Side-chain substitutions in a minibinder against TFIID subunit 1

The target is a portion of transcription initiation factor TFIID subunit 1: GSPLLDDDDQVAFSFILDNIVTQKMMAVPDSWPFHHPVNKKFVPDYYKVIVNPMDLETIRKNISKHKYQSRESFLDDVNLILANSVKYNGPESQYTKTAQEIVNVCYQTLTEYDEHLTQLEKDICTAKEAALEEAELESLDPMT

The starting design is a 94-residue minibinder: PKTFMEKAMIGMVAYLDKILAAPDGDPQGVDGLTSEEIEDLLDLVAWQVPNMKKSIARNLKNDTTPAYLAEAARNQSLIEQFDARYARARVKLA

Backbone model:
């Protein structure tokens, strides 16, 4: 993450997302194939088919780096897990049914926290805009 | 047509065979990986295999089509092949 994004609202937002991943998404029965990156040594054709890999561990690393300032960017990565399973395993595969369940529980849980997450996103956006404005003004200071 | 689990298990068994066939103390390691990198891979595999076993058992309760039964049998055979090799590979790397 950026030094500009280490405020309390960003930390709280990231904490909520990480709990959703660990307490809800990783708890889906048979979710183990989606917990870690697919290993090229074991499944070498995977990366010939899948251009943009994604998994829950990678999402957790992204959360720890405060990559996500909104649910939209987080959901882009979550939905990529499902899209990759459709492409590699097929839409009717049991793996894809499980990936769909992971995505469904994610959406359900985000809906439960909608009001709080909406306020956090607004406050993060405001803080980011203020930090960018401050940095721009400092670059115009003749003393720098 | 091989499933994701079947491909992963074939790859895991083949990798264990490479470890077992490699000379003891090989400074180049297996596939150019360090002993630490190999141990990290084996730790991940040790986590995955019990979950694979659970998935097979659950799905056998829910799906008795001939296609799935054949898939489950192939995966169970691969798990047995994995189990036959895993402990020896860990001892060799220790």

The site centres on the target's stretch from Pro29 to Asp45, where the rings of Trp32, His36 and Phe42 lie among polar residues such as Asp30, Asn39 and Lys41. Target Tyr88, Asn89, Gln94 and Tyr95 complete the surface, which the binder meets mainly with its first two helices. All structures and binding changes described here are computational predictions, not experimental observations. Each mutant is made from, and compared with, the working design, meaning the best sequence so far.

The first mutant has asparagine in place of Ser55 and serine in place of Asn59, both in helix 2, and is predicted to bind more weakly. Ser55 hydrogen bonds to target Asp30 and Trp32, which the asparagine only grazes. Position 59 has no lasting contact either way, so the lost hydrogen bonds are the likelier cause.

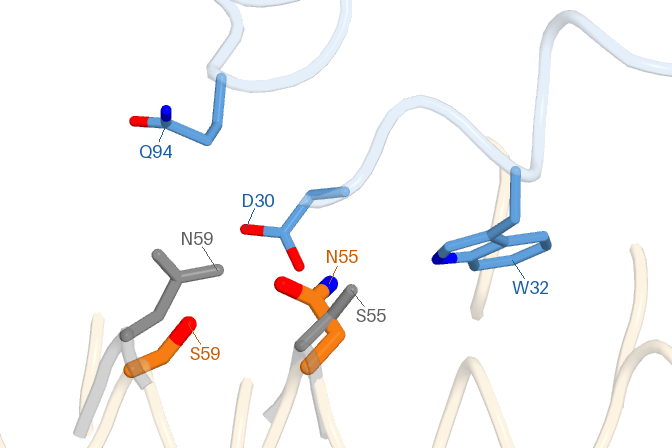
Asparagine for Ser55 and serine for Asn59 near target Asp30, Trp32 and Gln94, with old side chains gray, new ones orange and target residues blue. Only one of the repeated predictions is pictured each time, with dashes for its possible hydrogen bonds; the text counts only contacts that most of the models share.

Serine in place of Leu44, with tryptophan in place of Asn51, is predicted to weaken binding greatly. In helix 2, Leu44 rests against target His36, a contact the small serine loses, while position 51 touches target Trp32 before and after. Lost packing or added bulk could be responsible.

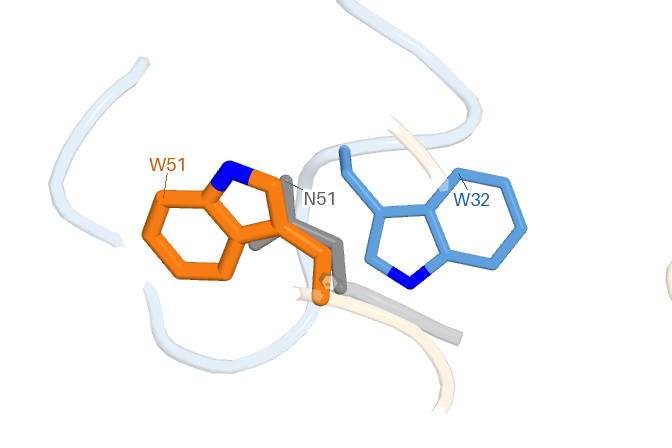
Tryptophan for Asn51 beside target Trp32.

With histidine in place of Arg58 in helix 2, binding is predicted to weaken. Arginine forms a salt bridge with target Asp30. Histidine still touches that residue and hydrogen bonds to it, but is mostly uncharged, which suggests that the positive charge matters.

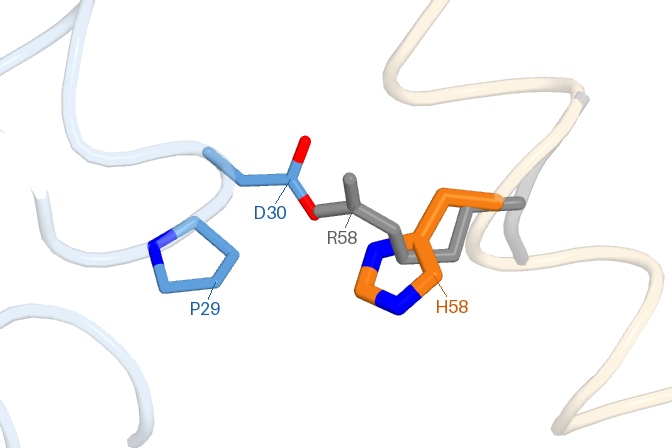
Histidine for Arg58 near target Pro29 and Asp30.

Glutamate in place of Ala84, in helix 3, is predicted to weaken binding. Neither side chain stays in touch with the target, so the contacts do not explain this result.

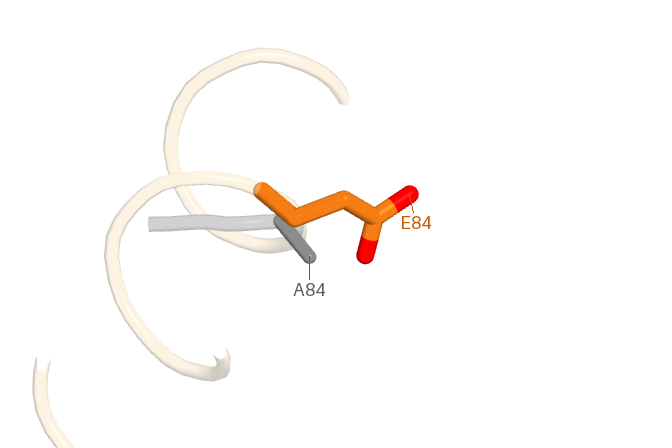
Glutamate for Ala84, with no target residue close enough to show.

A mutant with aspartate in place of Leu41 is predicted to bind much more tightly. The leucine, in helix 2, only brushes target Asn39 and Phe42, whereas aspartate hydrogen bonds to Asn39 and forms a salt bridge with target Lys41. That lysine gives up its pairing with binder Asp31 and gains contact with binder Tyr15. A short acid seems to suit these polar neighbours far better than a hydrocarbon does. This mutant becomes the working design.

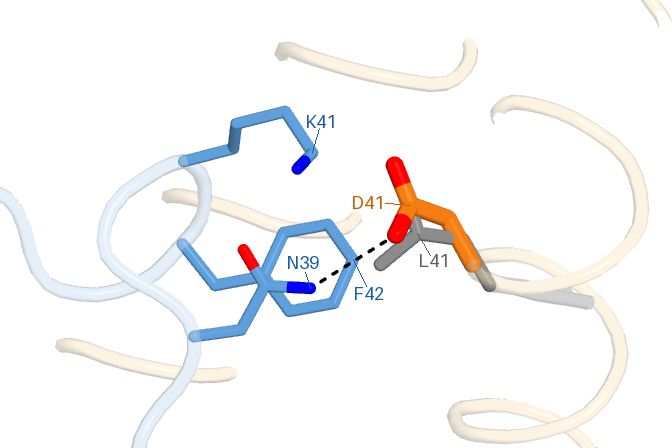
Aspartate for Leu41 among target Asn39, Lys41 and Phe42.

Tyrosine in place of Gln48, in helix 2, leaves predicted binding about the same. The glutamine skims target Phe42 and the tyrosine lies against target Trp32, but the new contact brings no evident benefit. Gln48 stays.

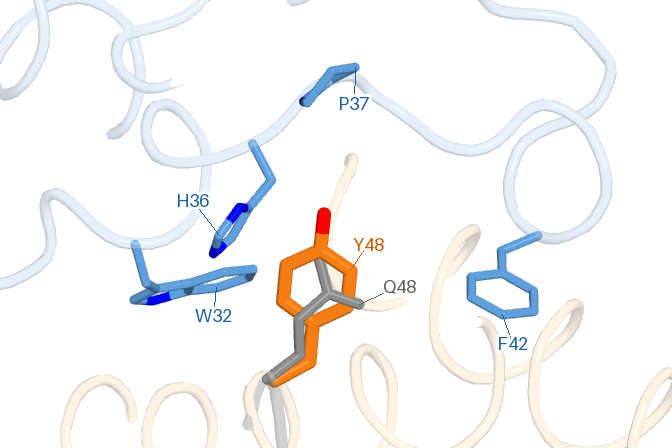
Tyrosine for Gln48 near target Trp32, His36 and Phe42.

Isoleucine in place of Phe4, together with tryptophan in place of Asn51, is predicted to make little difference. In helix 1, isoleucine keeps the phenylalanine's contacts with target Val43, Tyr88 and Tyr95, and trades Trp32, Pro33 and Val38 for Tyr46. Position 51 still meets target Trp32, though binder Met5 and Ser55 lose their hydrogen bonds. The pair is not kept, but tolerance of Trp51 here hints that losing Leu44 was the problem earlier.

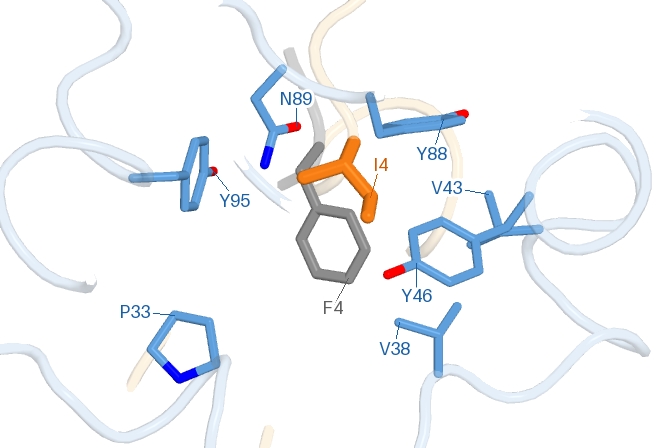
Isoleucine for Phe4 among target Val43, Tyr46, Tyr88 and Tyr95.

Putting isoleucine in place of Gly11 is predicted to weaken binding sharply. The glycine, in helix 1, makes only glancing contact with target Lys41 and Phe42. Isoleucine presses on target Phe42 and Pro44, and contacts shift along the helix: binder Thr3 gains some, but Met5 loses its backbone hydrogen bond to target Tyr95 and Tyr15 leaves target Lys41. The helix probably sits too close here to accommodate a bulky side chain.

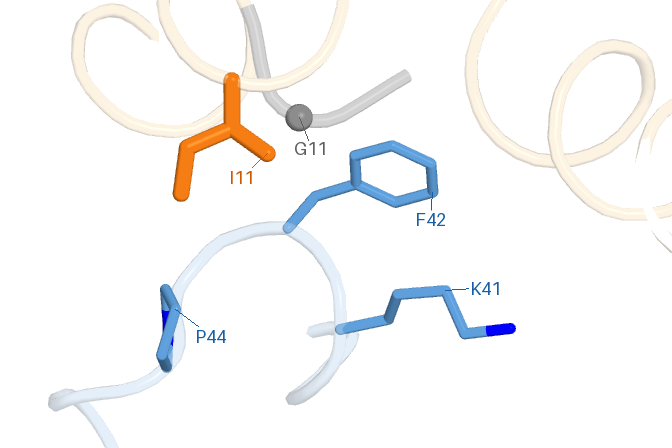
Isoleucine for Gly11 beside target Lys41, Phe42 and Pro44.

With arginine in place of both Asn59 and Asn62 in helix 2, the binder is predicted to bind more tightly. Asn62 has no stable partner, but Arg62 hydrogen bonds to target Gln94. Position 59 moves its faint contact from target Asp30 to Gln94, and binder Met5 leaves target Trp32. Arginine's reach plausibly helps, although neither substitution is tested alone. Both join Asp41 in the working design.

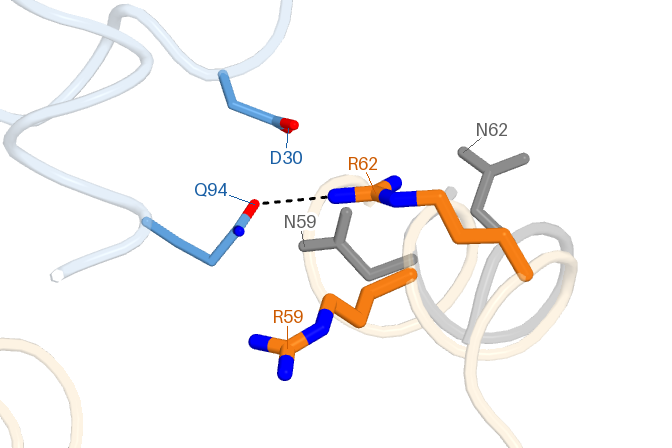
Arginines for Asn59 and Asn62 near target Asp30 and Gln94.

Glycine in place of Pro1 and alanine in place of Glu80 leave predicted binding essentially unchanged. These positions, at the chain's start and in helix 3, do not engage the target before or after, and neither substitution is retained.

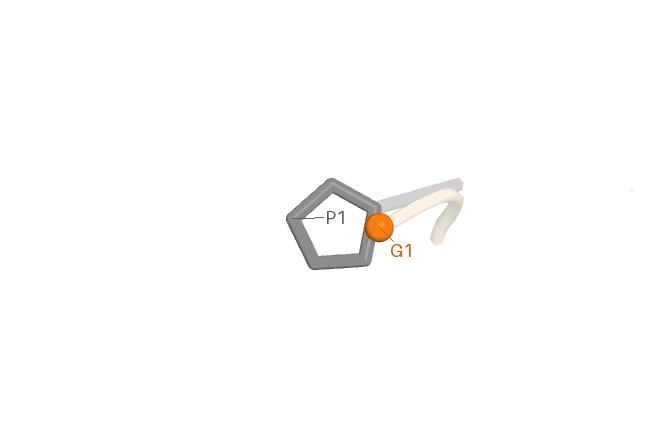
Glycine for Pro1, with no target residue near enough to draw.

Aspartate in place of Phe4, combined with methionine in place of Leu33, is predicted to weaken binding severely. The aspartate hydrogen bonds to target Asn89 but gives up the ring's packing with Trp32, Val38 and Val43, and binder Lys7 loses its hydrogen bond to target Tyr88. Methionine preserves the binder loop's contact with target Lys41, so a charge in the hydrophobic pocket around position 4 is the more likely cause.

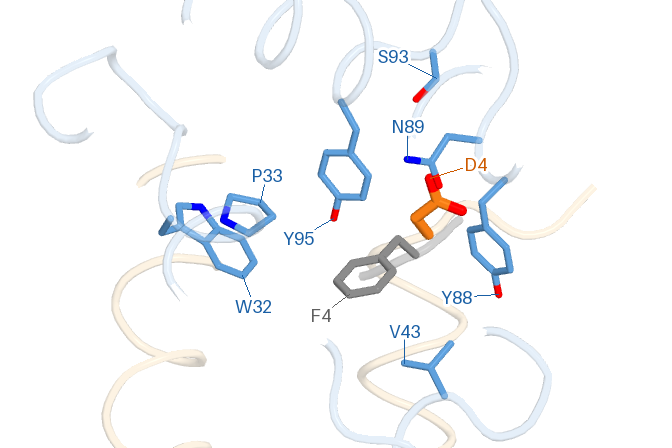
Aspartate for Phe4 among target Trp32, Val43, Tyr88, Asn89 and Tyr95.

The mutant with glutamate in place of both Asp41 and Met52 is predicted to bind more weakly. Glu41 keeps the salt bridge to target Lys41 but loses the hydrogen bond to Asn39. Glu52, in helix 2, sets a charge against target Trp32, where methionine offers a nonpolar surface. Either could contribute, as could the packing lost at binder Phe4, Leu33 and Leu44.

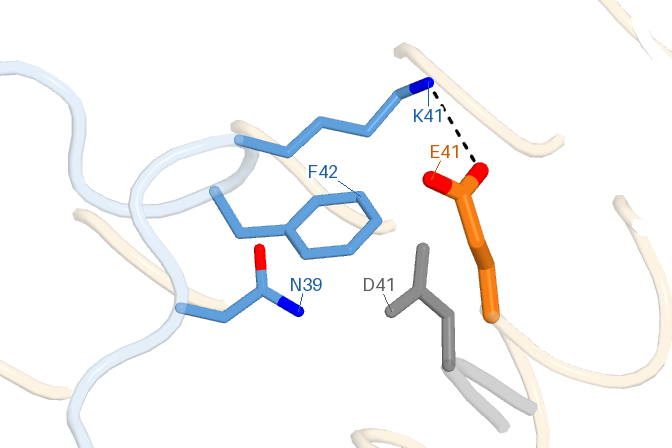
Glutamate for Asp41 near target Asn39, Lys41 and Phe42.

Tryptophan in place of Phe4 and valine in place of Trp47 together are predicted to weaken binding. The larger ring at position 4 gains target Pro33 but loses Val38 and Val43. In helix 2, Trp47 spans target Trp32, His35 and His36, and valine holds none of them. Binder Gln48 now meets Trp32, apparently without making up the difference.

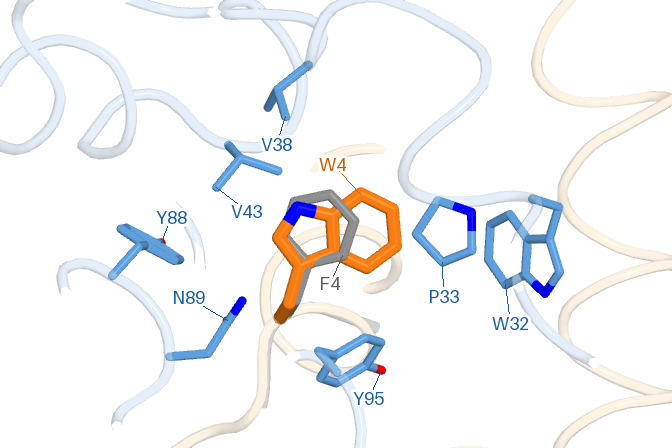
Tryptophan for Phe4 among target Trp32, Pro33, Val38, Val43, Tyr88 and Tyr95.

Predicted binding holds about level with isoleucine in place of Lys7, in helix 1. The lysine's salt bridge to target Asp45 and hydrogen bond to Tyr88 give way to packing against target Val43. The nonpolar contact may offset the polar ones lost. The working design keeps Lys7.

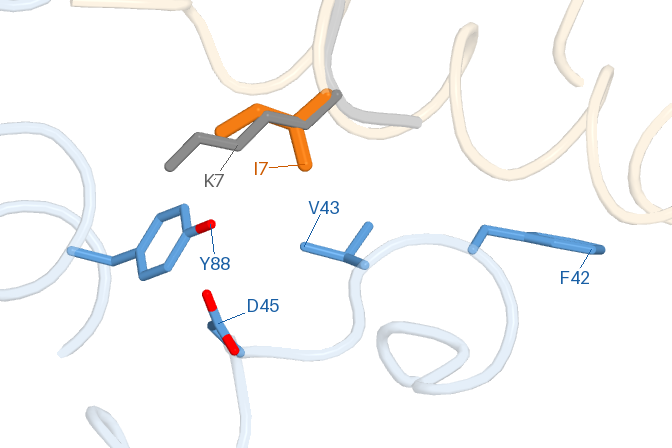
Isoleucine for Lys7 near target Val43, Asp45 and Tyr88.

With glutamine in place of Trp47 and aspartate in place of Met52, binding is predicted to weaken. Both original side chains cover target Trp32, and neither polar replacement keeps hold of the target. Binder Phe4 and Ser55 also lose contact with that ring, so uncovering it is a plausible cause, even though Gln48 moves against it.

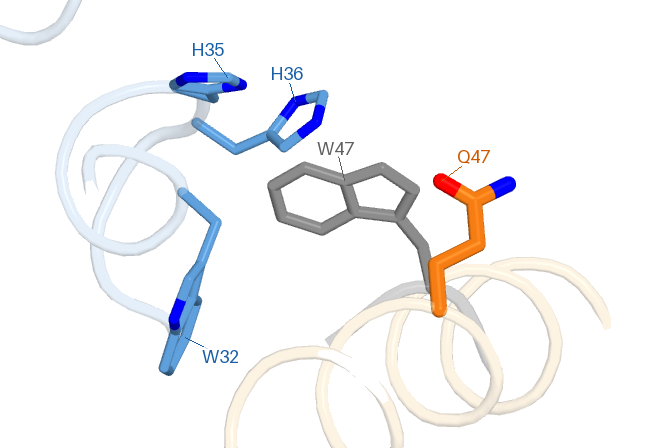
Glutamine for Trp47 near target Trp32, His35 and His36.

Arginine in place of Ser55 is predicted to weaken binding. It forms a salt bridge with target Asp30 and touches Tyr95, but the serine's hydrogen bonds disappear, and binder Arg58 loses its packing with target Pro29 and Asp30. Taken with the earlier asparagine mutant, this suggests a position best suited to a small hydroxyl side chain.

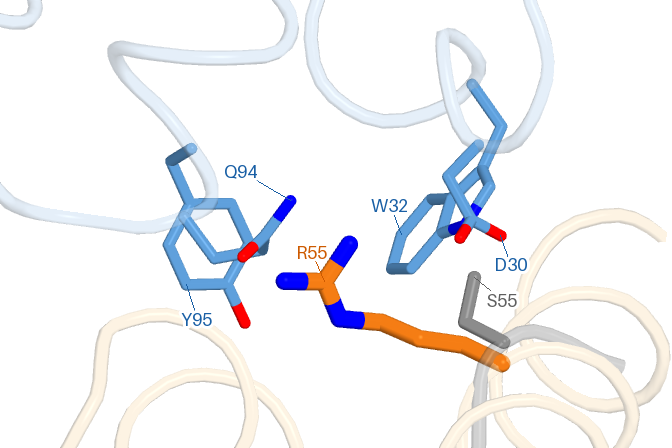
Arginine for Ser55 among target Asp30, Trp32 and Tyr95.

A mutant carrying phenylalanine in place of Met12 and valine in place of Met52 is predicted to bind more weakly. Position 12, in helix 1, still meets target Phe42, and position 52 still meets target Trp32. The losses are elsewhere: binder Phe4 leaves Trp32, and Asp41 loses its hydrogen bond to target Asn39. Side chains less flexible than methionine may seat the binder differently.

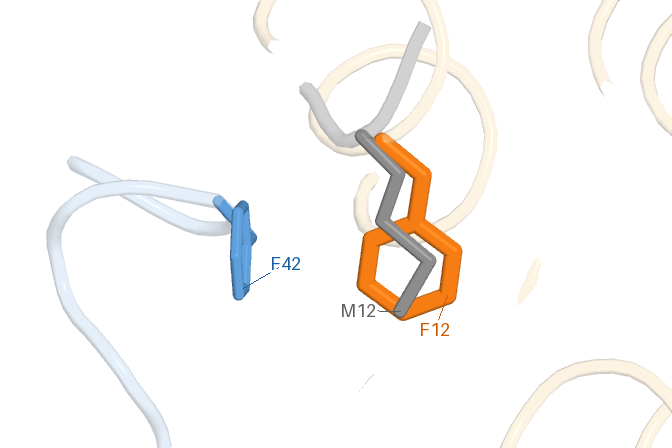
Phenylalanine for Met12 beside target Phe42.

Leucine in place of Trp47, with arginine in place of Met52, is predicted to weaken binding greatly. Leucine loses the tryptophan's contacts with target Trp32, His35 and His36, while arginine stays against Trp32 but brings a charge. Binder Phe4 and Arg58 also lose some packing. Both substitutions may disturb the cluster around Trp32, and their effects cannot be separated.

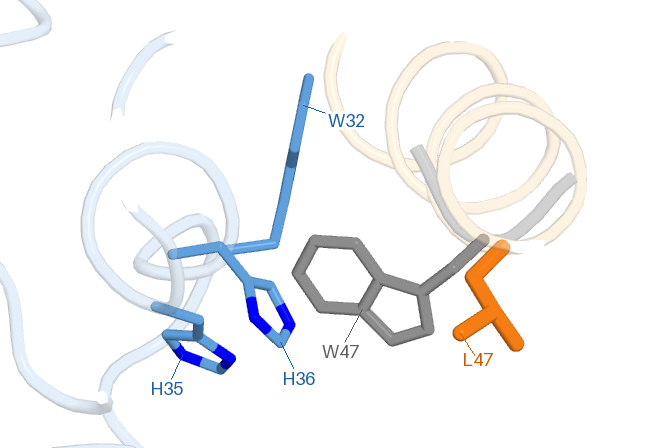
Leucine for Trp47 near target Trp32, His35 and His36.

The best design overall has aspartate in place of Leu41 and arginine in place of Asn59 and Asn62. It is predicted to bind much more tightly than the start, with a confidently modelled interface.

Its sequence is: PKTFMEKAMIGMVAYLDKILAAPDGDPQGVDGLTSEEIEDDLDLVAWQVPNMKKSIARRLKRDTTPAYLAEAARNQSLIEQFDARYARARVKLA

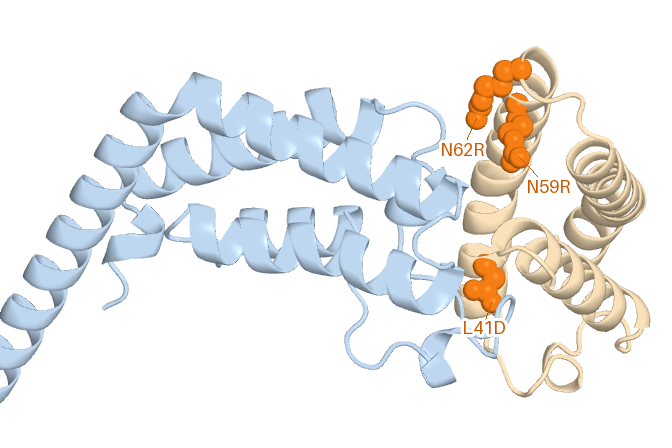
The final complex, with the target pale blue, the binder pale orange and the side chains that differ from the start as orange spheres.

Against this target, the predictions favor a largely hydrophobic centre. Binder Phe4 fills the pocket lined by target Val38, Val43, Tyr88 and Tyr95, where isoleucine also appears tolerable. Binder Leu44, Trp47 and Met52 cover the target's Trp32 and His36 surface, while Met12, Tyr15 and Val45 surround target Phe42. Around that centre, the predictions favor polar side chains of the right length: aspartate at 41 for target Asn39 and Lys41, serine at 55 and arginine at 58 for target Asp30, and the arginine pair at 59 and 62 near target Gln94. Position 7 accepts lysine or isoleucine.

The predictions argue against bulk at binder positions 11 and 55. On the less direct evidence of paired substitutions, they also discourage an acid at 4, a charge at 52, and smaller side chains at 44 or 47.